# Nanobody recognition of a GyrI-like domain-containing protein

The target was a GyrI-like domain-containing protein from Edaphocola.

Target sequence: MEPQVVMLEPIRIGGYSTQTSYLVNTLAQLWGRFMPQRKQIQLPADDNLYSVAVYPEDFFEGMQPGKLFERRAAVCMNEATVLLPDMEEWIIPGGLYAVFRHVGAHTDMRTIDYIFREWLPQNGFYALDARPHFEILGAKYKQGDPASEEDIYIPVRKK

Starting nanobody, numbered sequentially along the chain: QVQLAESGGGLVQAGGSLRLSCAASGRDTNFDREGWFRQAPGKERDFVAGIKVKSGTTYYADSVKGRFTITRDNYKNTLYLQMDSLKPEDTAVYYCKGSKLNRVTNRVNPVWGQGTLVTVSS

In silico complex, binder last:
């Protein structure tokens, strides 16, 4: 499946973050903290959830399971949005993103494997960029369900 | 650190006017965005008006559009809210907010004032 490559404006988001690794995965704790509090956020800009991964420089060089990276659980913000006092606010930088539709549970790694093992090495036009990766969890997102749908945004730059 | 201090609140009759001020002091007062919010007792905090500092672009909640005007004095580093045609439903504590993007971390760091009370009597 070929992605749609889009130019995005910066996205303001707010929520909670955690340091995580593939060896000691804290993502479930992050979402367990965020989801009950999400309902108290006033006037988010849309009804979507944003799952963000922020990788350190060289994270993808010689991948090791214990390498730390940051994950964020957030909503989209506009000028009217009011976060809870302990929540953080960030910008997802604008620019080119390759957008992939994932159908499956979040534990289903087939789409991510395709992106990094096949599409990125072979597409010829785009290279991975050093901006956050993110997923938009919309109305068709169903936690743990093989029929769940979400969009995966991979930051790219023209070669 | 930066501090925001609101002033200009008080008691006013319906149909009257007030001008709120928000002075920024301390280090690093260069916000990207500034704005006014309000909270009535027992109600949620509401957006009132905002401004992008560099462009001067302004934004207003529908409930205040045409009655309130946000402006900024760049020499005094002071944000203003001119409130005209005040209604009893404008009664609230008004807060100013400034925020700045840290371009290294992509984090946005908000600063809030302590608030100033506006009471509009009928």
């Amino acid at each position: 499946m070929e992605p749609q490559v889009v130019m995005l404006e910066p996205i303001r988001i707010g929520g909670y973050s955690t340091q995580t690794s593939y060896l000691v995965n804290t993502l479930a704790q992050l979402w367990g903290r965020f989801m009950p509090q999400r309902k108290q956020i006033q006037l988010p800009a849309d009804d979507n959830l944003y799952s963000v991964a922020v990788y350190p420089e060289d994270f993808f060089e010689g991948m090791q399971p214990g390498k730390l990276f940051e994950r964020r659980a957030a909503v989209c913000m506009n000028e009217a949005t009011v976060l809870l006092p302990d929540m953080e606010e960030w910008i997802i930088p604008g620019g080119l993103y390759a957008v992939f539709r994932h159908v499956g549970a979040h534990t289903d790694m087939r789409t991510i494997d395709y992106i990094f093992r096949e599409w990125l090495p072979q597409n010829g036009f785009y290279a991975l960029d050093a901006r956050p990766h993110f997923e938009i969890l919309g109305a068709k997102y169903k936690q743990g369900d093989p029929a769940s749908e979400e969009d995966i945004y991979i930051p790219v730059r023209k070669k | 650190q930066v501090q925001l201090a609101e002033s200009g609140g008080g008691l006013v009759q319906a149909g009257g006017s007030l001008r709120l001020s928000c002075a920024a002091s301390g280090r690093d007062t260069n916000f990207d965005r500034e704005g006014w919010f309000r909270q009535a007792p027992g109600k949620e905090r509401d957006f009132v008006a905002g401004i992008k500092v560099k462009s001067g672009t302004t934004y207003y909640a529908d409930s205040v559009k045409g009655r309130f005007t946000i402006t900024r004095d760049n020499y005094k580093n002071t944000l203003y809210l001119q409130m005209d045609s005040l209604k009893p439903e404008d009664t609230a504590v008004y807060y100013c907010k400034g925020s700045k993007l840290n371009r290294v971390t992509n984090r946005v760091n908000p600063v809030w004032g302590q608030g100033t009370l506006v009471t509009v009597s009928s």

All structures here were generated by modelling, and every effect on binding was predicted from them rather than measured.

## Step 1: R107N

The edit R107N, in the nanobody's CDR3, had a negative predicted effect. In the parent, R107 formed salt bridges with target E70 and E88 and lay against W90, although it also came near the like charge of target R72. Asparagine is neutral and much shorter, and the variant could not be placed on the target with confidence. The site probably depended on arginine's reach and charge, and the parent was kept.

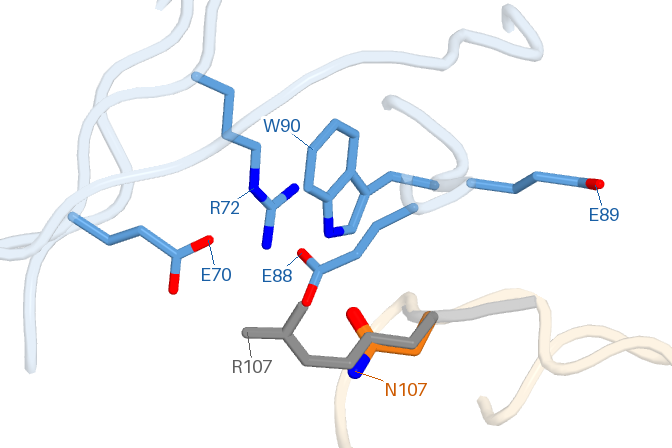
R107N beside target E70, R72, E88 and W90, with the old side chain in gray, the new one in orange and target residues in blue. Each close-up shows one of several predicted models, with close polar atoms joined by dashes; some don't hold up in repeat predictions, and the text doesn't count them.

## Step 2: N106L

Predicted affinity fell with N106L, one position earlier in CDR3. The parent's N106 made a backbone-to-backbone hydrogen bond with I91, on a target strand, whereas the leucine variant had no reliable docked structure. Leucine offers the same backbone groups, so that bond alone did not explain the loss.

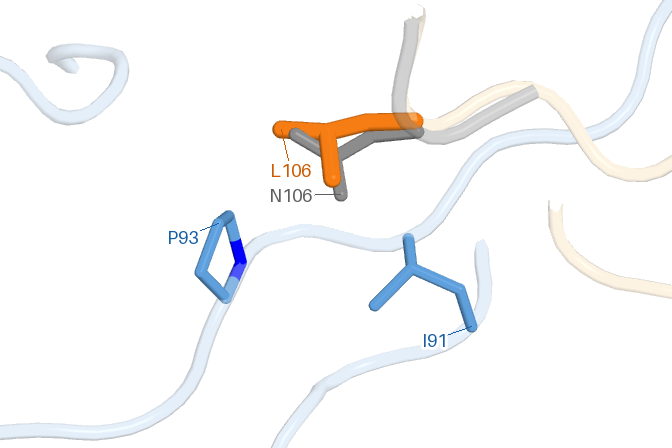
N106L with target I91 and P93.

## Step 3: N106G

For N106G, the predicted effect was negative. Glycine can also form a backbone bond to target I91, yet this variant's position on the target was uncertain. Since both a hydrophobic side chain and the absence of one fared worse, asparagine may have helped to shape the loop. It stayed in the parent.

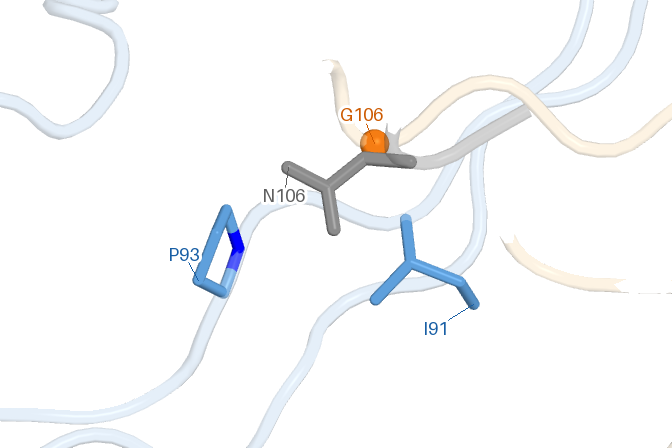
N106G with target I91 and P93.

## Step 4: R107H

Replacing nanobody R107 with histidine, R107H, lowered predicted affinity. No dependable binding arrangement emerged. Histidine can stack on aromatic rings such as that of target W90, but it is shorter than arginine and mostly uncharged at neutral pH. Like asparagine, it was probably a poor partner for target E70 and E88.

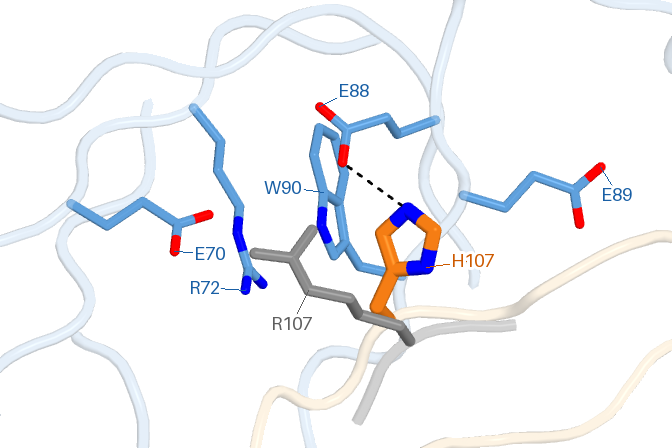
R107H with target E70, R72, E88 and W90.

## Step 5: L101Y

With L101Y in CDR3, predicted affinity rose. Leucine had rested against target I91, and tyrosine did the same with a flat ring and an added hydroxyl. Elsewhere, nanobody K97 no longer sat close to target R12. Relief of that repulsion between positive charges may have helped, as the contact at the edited position gave no clear reason for the gain. This variant became the parent.

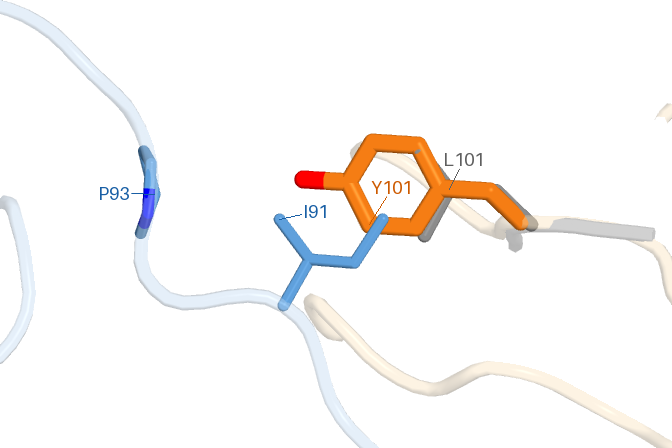
L101Y with target I91 and P93.

## Step 6: T105I

The CDR3 edit T105I had a strongly negative predicted effect. Threonine had only grazed target R72, and the isoleucine variant could not be docked convincingly. So faint a contact did not account for so large a loss. Both residues branch at the beta carbon, which suggests that the loop needed threonine's hydroxyl or its smaller size.

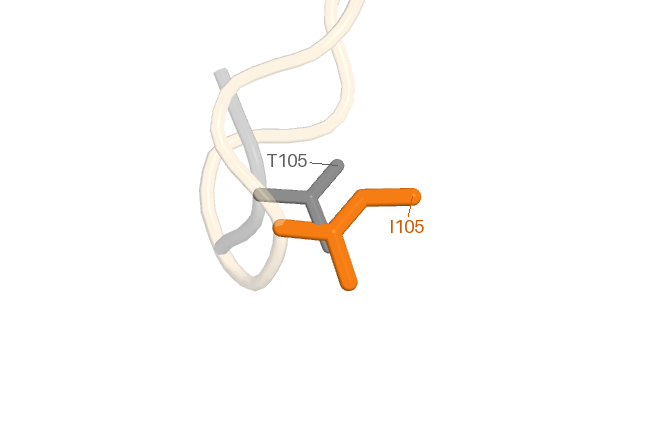
T105I, with no target residue near enough to be drawn.

## Step 7: V108N

V108N, also in CDR3, made predicted affinity fall sharply. The parent's valine formed a backbone-to-backbone hydrogen bond with target E89 and packed along E89, W90 and I91. With asparagine, the modelled complex was unreliable. Valine favors an extended backbone and supplies a compact nonpolar surface, both useful alongside a strand, and a polar amide was probably a poor substitute. Valine was retained.

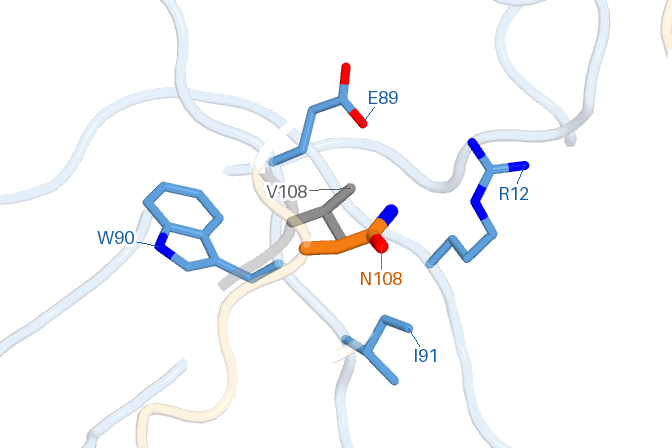
V108N with target R12, E89, W90 and I91.

## Step 8: P110R

The predicted effect of P110R, toward the end of CDR3, was large and positive. Proline had made no lasting contact with the target. Arginine reached a target loop, where it lay against L83 and hydrogen-bonded to the backbone of L84 and M87.

Arginine suits such a site because its long stem can cover a hydrophobic side chain while its guanidinium tip donates hydrogen bonds to backbone carbonyls. This added attachment likely explained the gain, though removing proline's constraint on the backbone may also have contributed. The new parent carried L101Y + P110R.

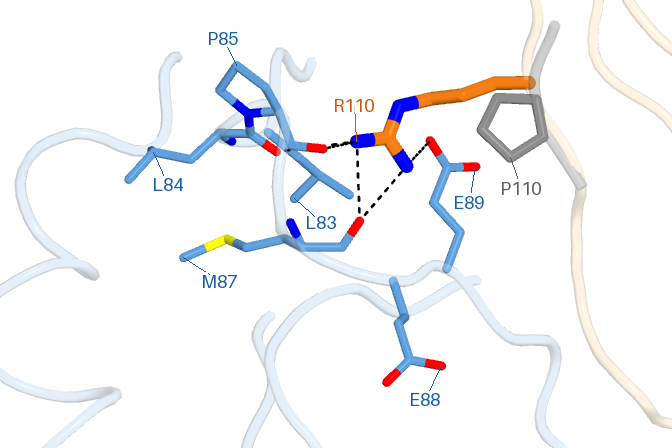
P110R with target L83, L84, P85 and M87.

## Step 9: N106L

Applied to this parent, N106L brought a steep fall in predicted affinity. Here nanobody N106 had both its backbone bond to target I91 and a contact with P93. Leucine preserved these and also touched target P132, so the contacts did not explain the result. As in steps 2 and 3, asparagine may have mattered for the shape of the loop, and the extra hydrophobic contact did not make up for replacing it.

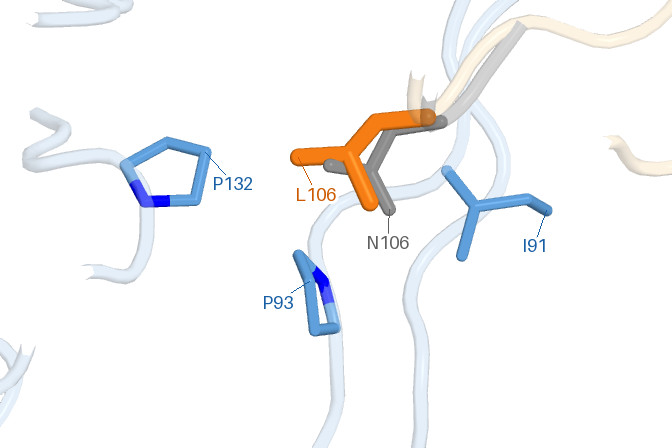
N106L with target I91, P93 and P132.

## Step 10: Y101Q

Predicted affinity rose when the nanobody received Y101Q. Glutamine packed against target I91, as tyrosine and leucine had, and nanobody N106 now packed there too. The slimmer, flexible side chain may have let the loop settle closer to the strand. Both residues that improved this position carry a polar tip, although no hydrogen bond from either to the target appeared. Glutamine was carried forward with R110.

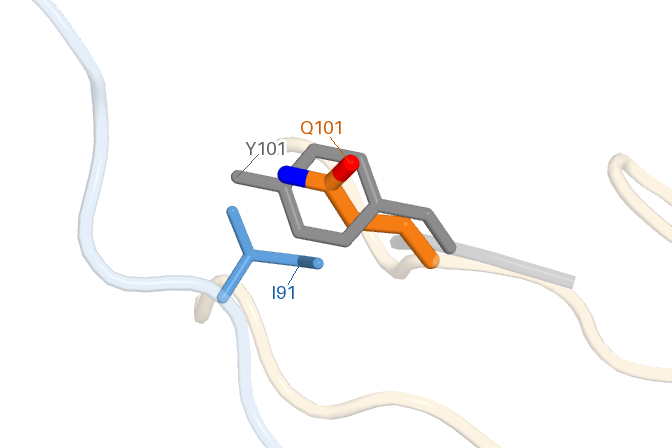
Y101Q with target I91.

## Step 11: R110K

The conservative edit R110K had a strongly negative predicted effect. Lysine kept the hydrogen bond to the backbone of target M87, but lost the one to L84 and the packing on L83. Instead it lay against target E89 and formed a salt bridge with it. Elsewhere, nanobody K97 also paired with E89, R33 packed on target E79, and D46 hydrogen-bonded to target Q42.

These additions did not compensate. Positive charge alone was apparently insufficient, probably because lysine's compact amino group could not span the target loop as arginine's broad, flat tip had.

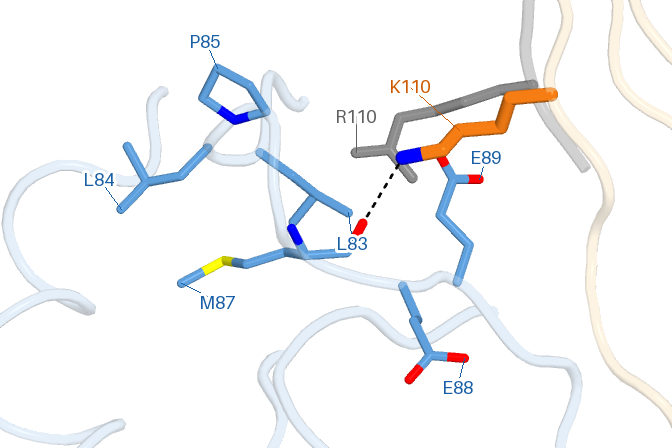
R110K with target L83, L84, M87 and E89.

## Step 12: R110E

Reversing the charge with R110E sent predicted affinity far down. The parent's arginine had engaged target L83, L84 and M87, but no trustworthy placement was found for the variant. Glutamate cannot donate hydrogen bonds to backbone carbonyls, and it would bring negative charge near target E88 and E89. Either drawback could have contributed, and R110 remained.

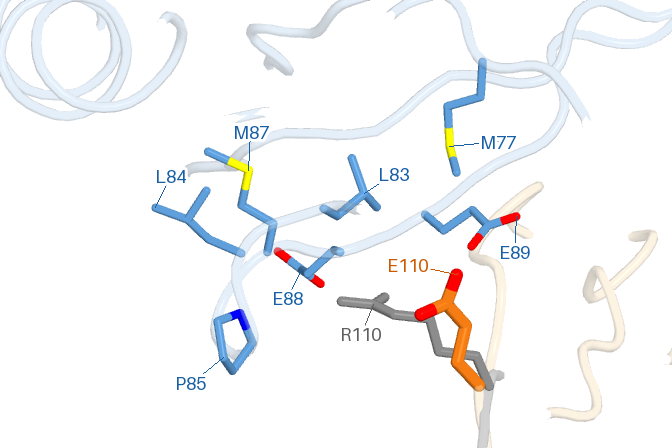
R110E laid onto the parent's pose, with target L83, L84, M87, E88 and E89.

## Step 13: R33L

In CDR1, R33L had a negative predicted effect. Arginine had formed a salt bridge with target E79 while lying against target R12, despite their like charges. Leucine removed that repulsion but made no persistent contact of its own.

The changes spread across the interface. Nanobody E34 gained a salt bridge with target R12, while K97 came near that same positive charge. Framework residues E44 and R45 lost their contacts with target Q42, and R110 lost its hydrogen bond to L84. The pairing with E79 thus seemed to help position the whole nanobody, and the parent was kept.

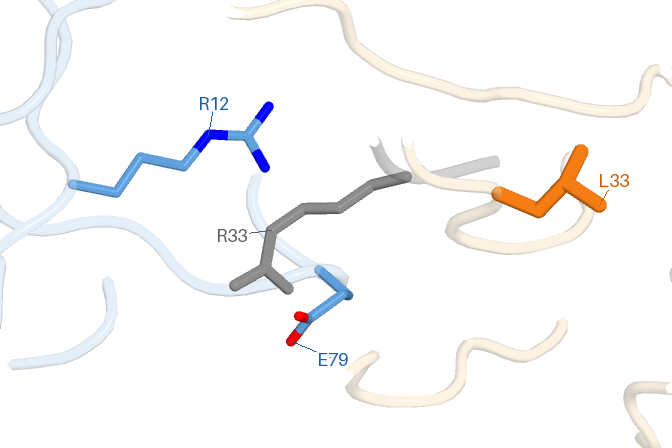
R33L with target R12 and E79.

## Step 14: V108Y

A large drop in predicted affinity followed V108Y. Valine had fitted against target E89, W90 and I91, whereas the tyrosine variant had no well-defined bound position. The bulky ring may have crowded this stretch and disturbed the backbone pairing with E89.

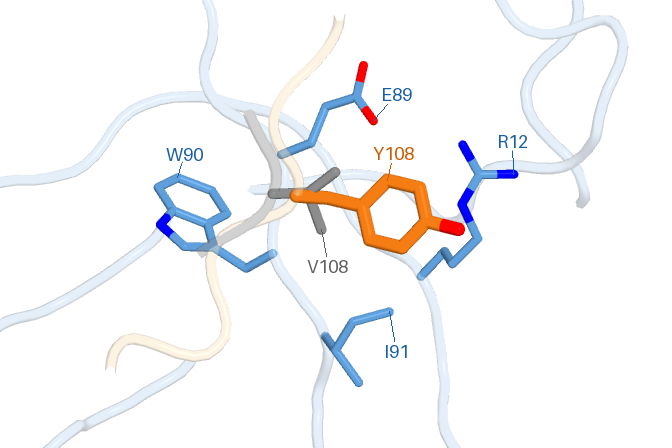
V108Y with target R12, E89, W90 and I91.

## Step 15: V108A

For V108A, the predicted effect was strongly negative. Alanine kept both the backbone bond and the packing with target E89, but no longer reached W90 or I91. Nanobody N106 also lost its packing on I91, and a new salt bridge between nanobody K97 and E89 did not offset the losses. With smaller, larger and polar replacements all faring much worse, the site appeared to need valine's particular size and nonpolar shape.

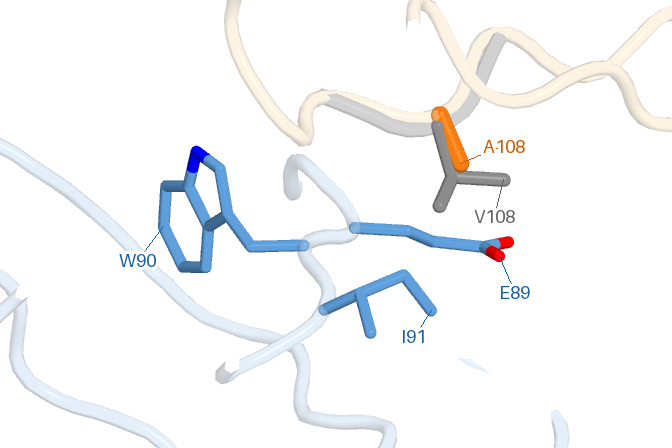
V108A with target E89, W90 and I91.

## What the target asks of a binder

The best design was the one from step 10, which differed from the start by L101Q + P110R. Its predicted affinity was far higher than that of the starting nanobody, and its interface was modelled with confidence.

Final sequence: QVQLAESGGGLVQAGGSLRLSCAASGRDTNFDREGWFRQAPGKERDFVAGIKVKSGTTYYADSVKGRFTITRDNYKNTLYLQMDSLKPEDTAVYYCKGSKQNRVTNRVNRVWGQGTLVTVSS

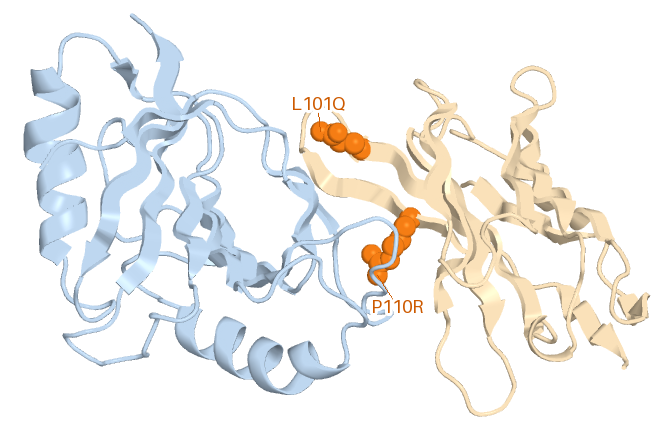
The final complex, with the target in pale blue, the nanobody in pale orange and the side chains that differ from the start as orange spheres.

The predictions favor a CDR3 that pairs its backbone with the target strand from E89 to I91. Nanobody position 108 needs a compact, branched hydrophobic residue, with valine covering target W90 and I91. Asparagine is preferred at 106 and threonine at 105, possibly for the loop's shape, while polar glutamine at 101 packs against target I91.

They also favor arginine at nanobody positions 110, 107 and 33. R110 covers target L83 and bonds to the backbone of L84 and M87, R107 pairs with target E88 while lying on W90, and R33 pairs with target E79. Nanobody F37 on target V82, F47 on E79 and A80, Y59 on E79, and E44 and R45 at Q42 complete the modelled interface, but these positions were not varied.

On these predictions, a designer should avoid replacing those arginines, even with lysine at 110, changing the size or polarity of V108, removing the side chain at 106, or putting larger hydrophobic residues at 105 and 106. New salt bridges did not raise predicted affinity when they came at the cost of close packing and hydrogen bonds to the target's backbone.